The target is the anti-sigma factor antagonist from a Verrucomicrobiota bacterium.

Target sequence: MIRRRSTPAASASNYRPMRLKESHENGVVIFALSGAIDLHYTATLRSLFQSKLNERCPALIVDLSAVDFIDSTGLATLIEYHRDAGWHGGVFSLAGINPNLKAIFDVVQFDKVLAIFPTVSEAKAAIKRGQVPPYIADEPANS

Starting binder sequence: NRREERFEEALRERQRAVRILNRYLRELLRAYRGGGDRRERRRYRRRFIRALIEFIELEEDIEEAEEELD

Folding the sequences together gives this model.
């Protein structure tokens, strides 16, 4: 367990509710999230992601700079979108990992699963240059 | 009835899967903080990532079961 003095684990139920602001720039959709991304809110986030899958969104950035807390279910939801968007060649990246989240992202090495940038501007630039690959399974599922 | 039983069972499986995920994440964090070598950290990380993918598949199964209750 990460030290609680500087972490959101002091009281998980006291985090701000998850909020999402959607914006669009040059064919890139940006989900600016705030608050907590945990089991309480992952169903809502999955629904918003499903909407982008249905429209075959070519590029999505999740801005985590205002996110206070994320748990395993929130991490799963991010990976799920990356994988599913790969079916239509859609690219996905994270931006703005703040200090409250850094320890979890570092130990999971989430940057080996999907692209992460310090800022949304850098993520947009990388997407424009073709430097953000879609999900590619090394071993396709047999079923 | 049968469809309701399947859906309720899937929700119970979800609760167990969340507990397993949280345990694996805690163990990964402990290995990282405890100075585990790179092979040990990689093993714990792979286990956690595999569990995340299995959880995603379970979420899909739950959605299918819920739609059948329609």

All structures and binding effects described here are computed predictions, not measurements.

## Mutant 1

With L25->T and I56->D, predicted binding deteriorates sharply against the parent (the best design so far, here the starting binder). No reliable complex emerges. Binder L25 only grazes target S72 and V108, whereas I56 packs against target A76, I79 and E80. Aspartate would put a negative charge beside E80, a plausible cause, though the two substitutions are not separated.

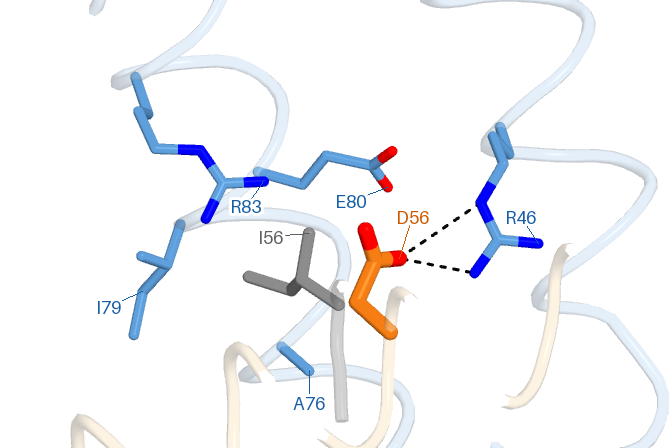
I56->D near target A76, I79 and E80, with the old side chain gray, the new one orange and target residues blue. These views use one predicted model apiece and draw its polar contacts as dashes; a bond that most other predictions lack is treated as absent in the text.

## Mutant 2

L28->W is expected to lower affinity greatly. The parent's leucine, on the first helix, rests against target V107 and V108. The mutant has no dependable pose, suggesting that the indole is too large for this spot.

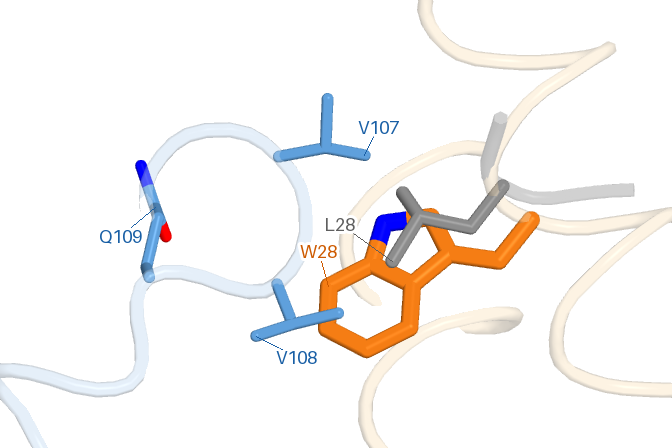
L28->W with target V107, V108 and Q109.

## Mutant 3

Swapped into the parent, L25->I and Y32->N severely impair modelled binding. I25 reaches target I104, and N32 keeps tyrosine's contact with target V107. Binder R14 and L29 gain target L39 and A103, respectively, while L28 loses target V108. These contacts do not explain so large a drop.

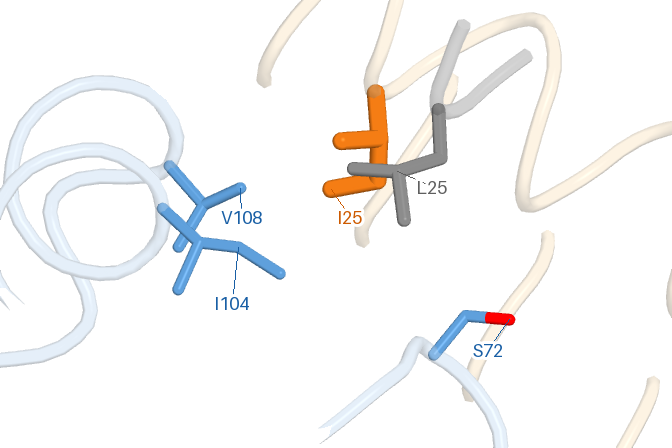
L25->I with target S72, I104 and V108.

## Mutant 4

R33->P versus the parent: about equivalent in predicted binding. Neither residue holds a steady target contact. Nearby, binder L29 and Y32 pick up target A103, Y32 hydrogen-bonds to target D106, and L28 loses target V108. Proline often disrupts helices but appears tolerated here. The parent is kept.

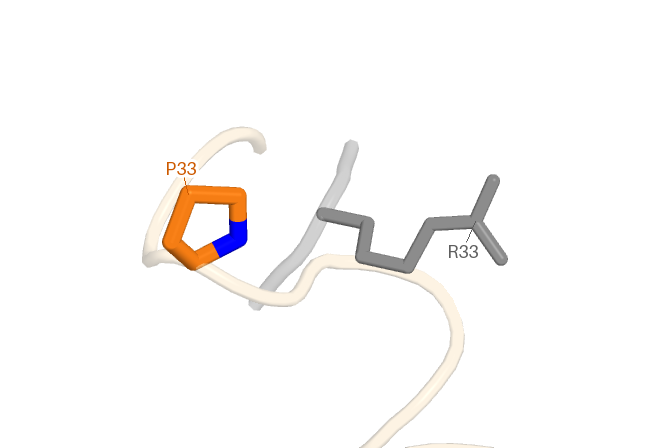
R33->P, with the old binder laid onto the new pose and no target residue close enough to draw.

## Mutant 5

The mutant carrying R33->I and R45->H models as a badly compromised binder. It finds no convincing placement. In the parent's second helix, R45 hydrogen-bonds to the backbone of target V108 and lies against V108 and Q109. Histidine may be too short to do the same. Since position 33 tolerates even proline, R45->H is the likelier cause, though it is not tested alone.

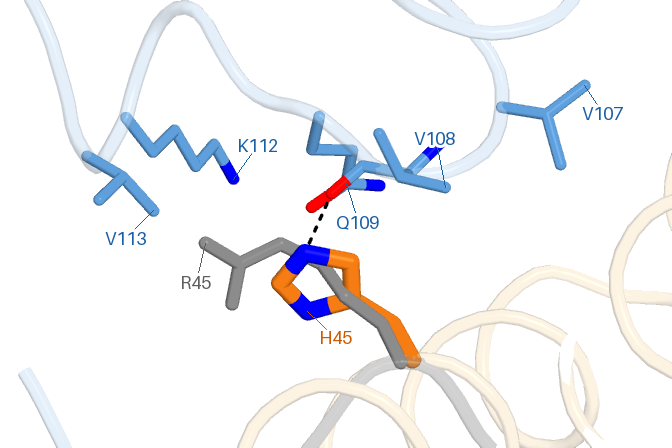
R45->H with target V107, V108 and Q109.

## Mutant 6

With R26->V and Y32->M installed, the binder is predicted to be far inferior. Binder R26 has no lasting target contact, and Y32 leans on target V107. The mutant yields no trustworthy complex, so contacts cannot show which substitution is responsible.

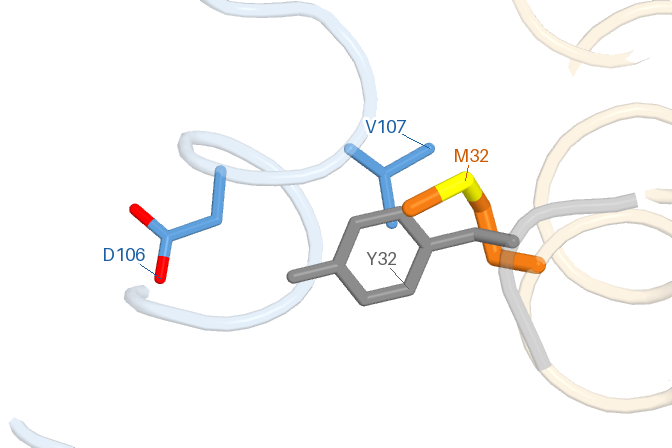
Y32->M with target D106 and V107.

## Mutant 7

For F48->Y, predicted binding improves. The parent's phenylalanine packs against target S72, L75 and V108. Tyrosine gives up L75, keeps the other two and adds a hydrogen bond to S72. Its hydroxyl probably helps by giving the serine a polar partner while the ring still covers the valine. This mutant becomes the parent.

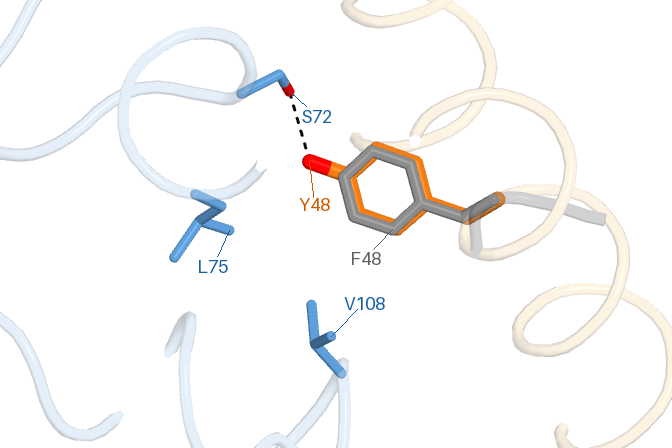
F48->Y with target S72, L75 and V108.

## Mutant 8

E59->M is expected to weaken binding substantially. Binder E59 only brushes target R46, yet the methionine mutant cannot be placed with confidence. Lost charge attraction might contribute, but such a marginal contact does not account for the result.

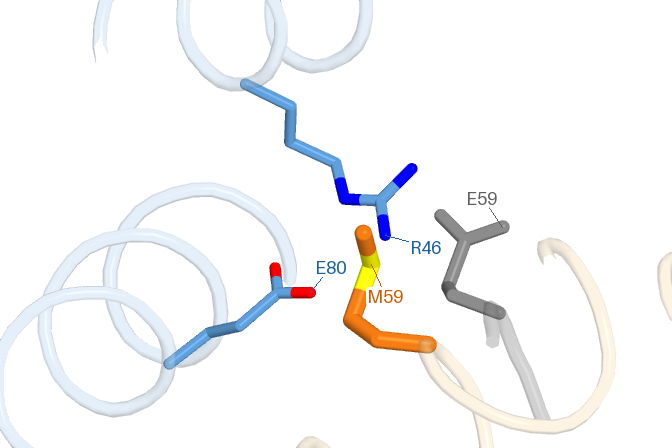
E59->M near target R46 and E80, with the mutant laid onto the parent's pose.

## Mutant 9

Introducing Y48->K and L52->M strongly impairs computed binding. No reliable pose remains. Lysine removes the ring and hydroxyl that engage target S72 and V108, while methionine replaces a leucine seated against target S72, A76 and I79. A charge in this largely nonpolar patch may be costly, but either substitution could contribute.

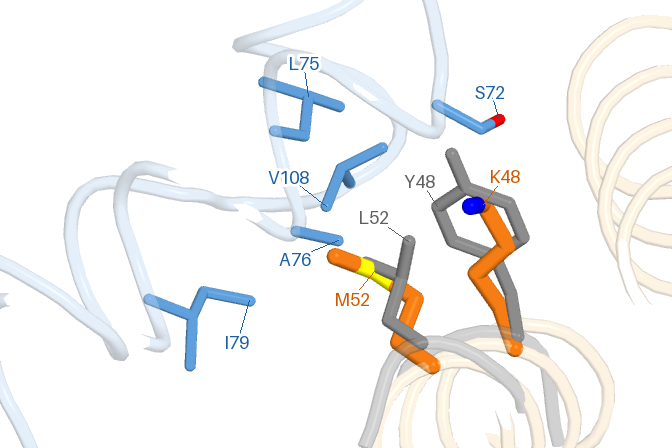
Y48->K and L52->M near target S72, A76, I79 and V108, with the mutant laid onto the parent's pose.

## Mutant 10

Y32->M alone versus the parent: roughly equal in predicted affinity. Methionine preserves the contact with target V107, although binder L28 loses target V108. A ring therefore seems dispensable here, which casts suspicion on R26->V in mutant 6, allowing for the different parent. Y32 is retained.

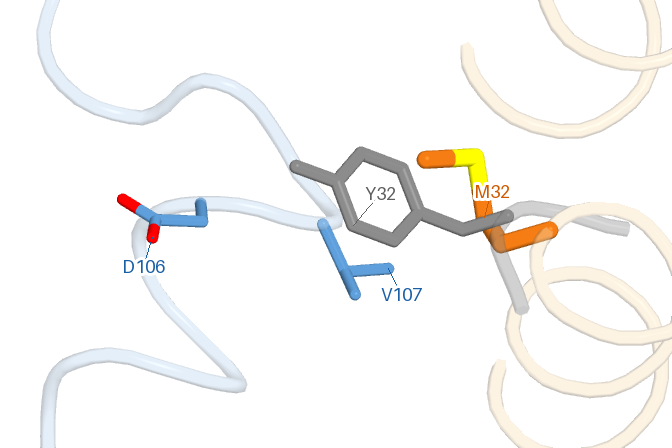
Y32->M with target D106 and V107.

## Mutant 11

Combining L29->M and I56->Y gives a much poorer binder in the predictions. No credible complex forms. In the parent, L29 touches target V107 and I56 fits against target A76, I79 and E80. Tyrosine may crowd the latter site, though the methionine's share is unknown.

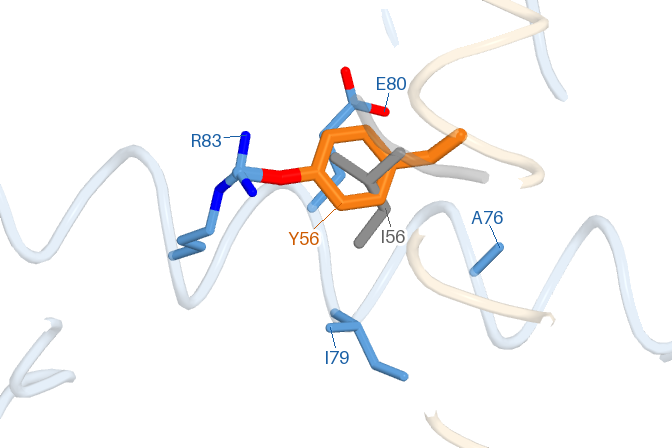
I56->Y with target A76, I79, E80 and R83.

## Mutant 12

With I49->Y and I53->E installed, the binder is predicted to be superior. I49 hardly reaches target V108 and V113, whereas Y49 packs on both and hydrogen-bonds to the V108 backbone. Position 53, previously without a steady contact, forms a salt bridge with target R83. Binder R45 shifts its backbone hydrogen bond from target V108 to V107, and L52 loses target I79. Either substitution could supply the gain, and both enter the parent.

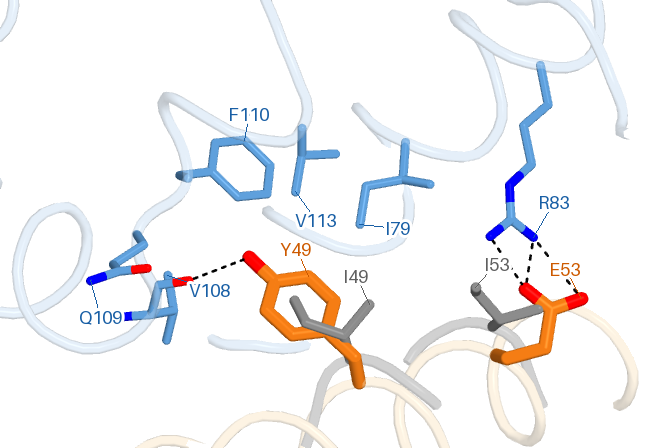
I49->Y and I53->E with target R83, V108 and V113.

## Mutant 13

For L21->F and E60->Q, computed binding worsens. F21 adds target A76 to leucine's contact with S72. Q60 removes a negative charge near target E80 and D84, and only skims R46 and E80. Binder L52 trades target S72 for I79, and R14 gains target L39. The larger ring may displace L52, but the contacts do not settle the cause.

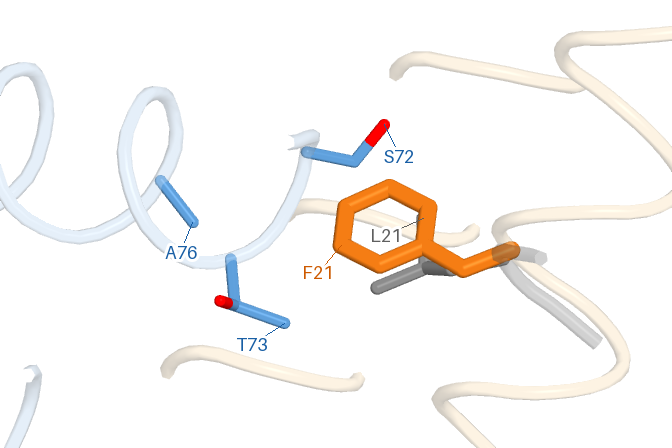
L21->F with target S72, T73 and A76.

## Mutant 14

I56->Q is expected to reduce affinity drastically. Glutamine still touches target A76 and hydrogen-bonds to its backbone, but loses target I79 and E80, and the binder's pose shifts. This single substitution suggests that a hydrogen bond cannot replace snug nonpolar packing here, consistent with the aspartate and tyrosine mutants.

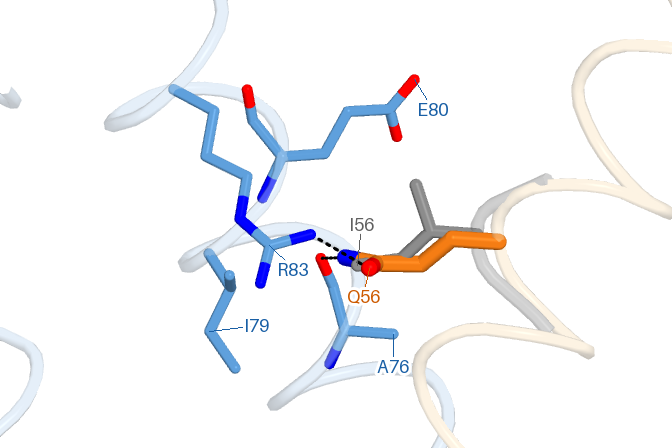
I56->Q with target A76, I79 and E80.

## Mutant 15

Swapped in together, L52->F and I56->L leave modelled binding about unchanged. F52 leaves target S72, keeps A76 and reaches L75, I79 and F110. L56 holds target A76 and E80 but releases I79. Binder L29 gains target A103, while L25 loses target I104 and both L28 and R45 lose target V108. Gains and losses may cancel, and the parent stands.

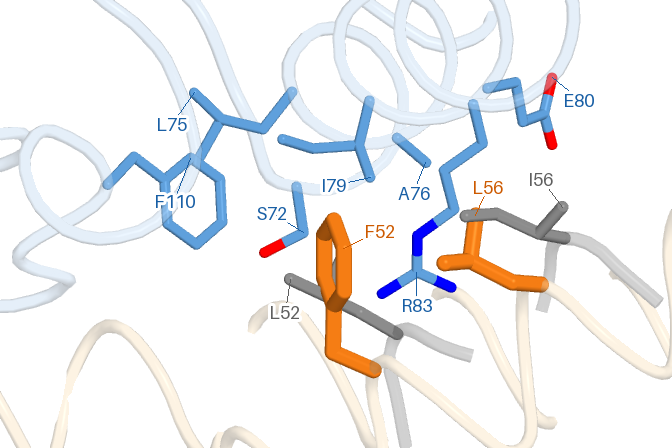
L52->F and I56->L with target L75, A76, I79, E80 and F110.

## Mutant 16

L29->F with E59->M versus the parent: stronger predicted binding. F29 spans target A103, I104 and V107, where leucine touches only V107. M59 lies against target R46, replacing the salt bridge that E59 makes in this parent. The ring's wider hydrophobic coverage is an attractive explanation, given how E59->M fares alone in mutant 8, but the parents differ and F29 is not isolated. Both substitutions are carried forward.

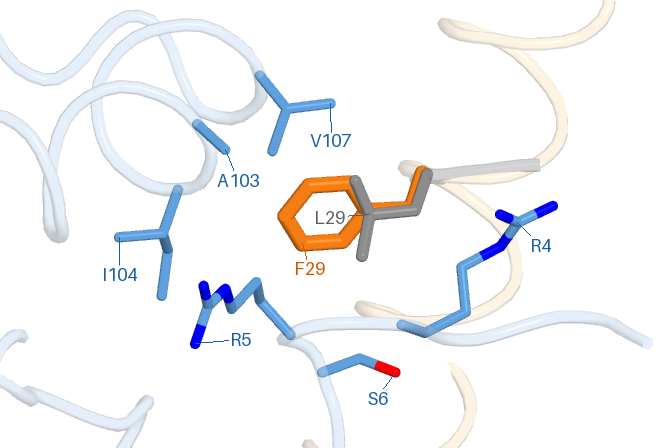
L29->F with target A103, I104 and V107.

## Mutant 17

The mutant with R3->E and E60->R models as roughly equivalent to the parent. Position 3 makes no steady target contact either way. R60 turns like-charge proximity to target E80 and D84 into salt bridges, and binder M59 gains target A76. The better charge pairing brings no evident benefit, perhaps because water screens these charges. Neither substitution is kept.

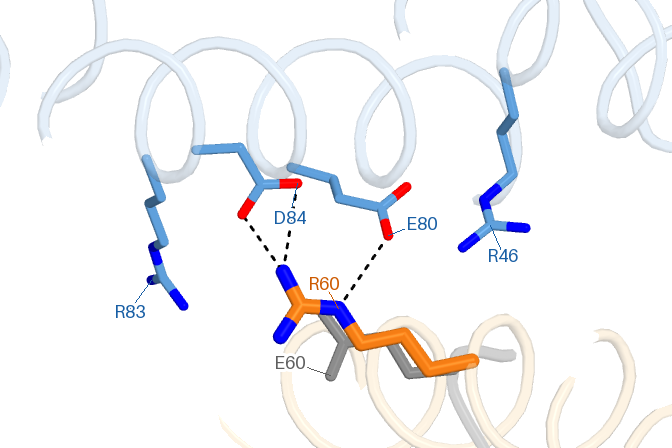
E60->R with target E80, R83 and D84.

## Mutant 18

With F29->W and E63->L installed, the binder is predicted to be much weaker. Its placement becomes unreliable. Tryptophan may overfill the site on target A103, I104 and V107, and leucine cannot keep the salt bridge from E63 to target R46. Their effects cannot be separated.

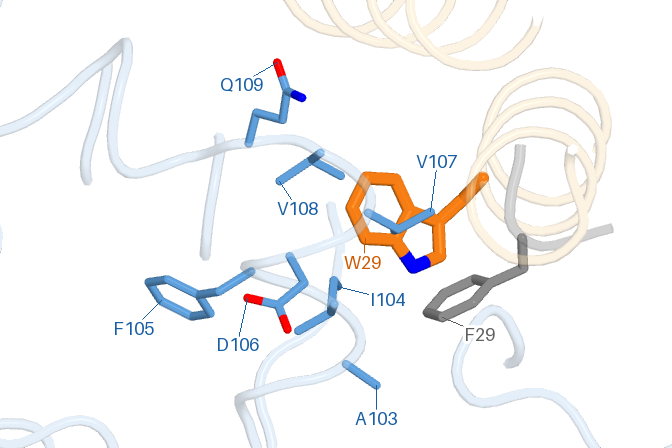
F29->W near target A103, I104 and V107, with the mutant laid onto the parent's pose.

## Overall best design

Mutant 16 is the best design, carrying L29->F, F48->Y, I49->Y, I53->E and E59->M. It is predicted to bind far better than the starting binder, with a confidently modelled interface.

Final sequence: NRREERFEEALRERQRAVRILNRYLRELFRAYRGGGDRRERRRYRRRYYRALEEFIELMEDIEEAEEELD

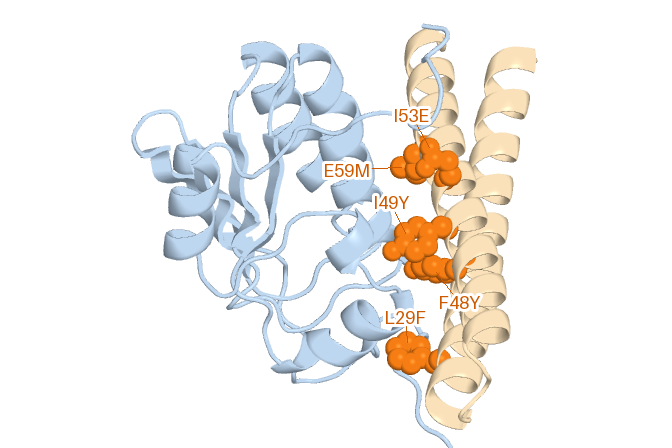
The final complex, with the target pale blue, the binder pale orange and side chains that differ from the start as orange spheres.

## What the predictions favor

The predictions favor well-fitted hydrophobic side chains on two target patches. Binder L25, L28, F29 and Y32 cover the patch formed by target A103, I104, V107 and V108, with methionine also tolerated at 32. Binder L21, L52, F55 and I56 cover the stretch from target S72 to E80, where position 56 appears to need a branched aliphatic residue.

Between the patches, the favored tyrosines combine packing with hydrogen bonds: binder Y48 to target S72, and Y49 to the target V108 backbone. Y48 is the only gain traced to a single substitution. The best design also keeps binder R45 against target V108 and Q109, pairs E53 with target R83, and sets E63 and M59 against target R46.

The predictions argue against tryptophan at binder position 28, glutamine at 56 and, in an earlier parent, methionine at 59 on its own. Paired substitutions also cast doubt on aspartate or tyrosine at 56, histidine at 45, lysine at 48, valine at 26, tryptophan at 29 and leucine at 63. Extra hydrogen bonds or salt bridges do not ensure better predicted binding, particularly when they cost nonpolar packing.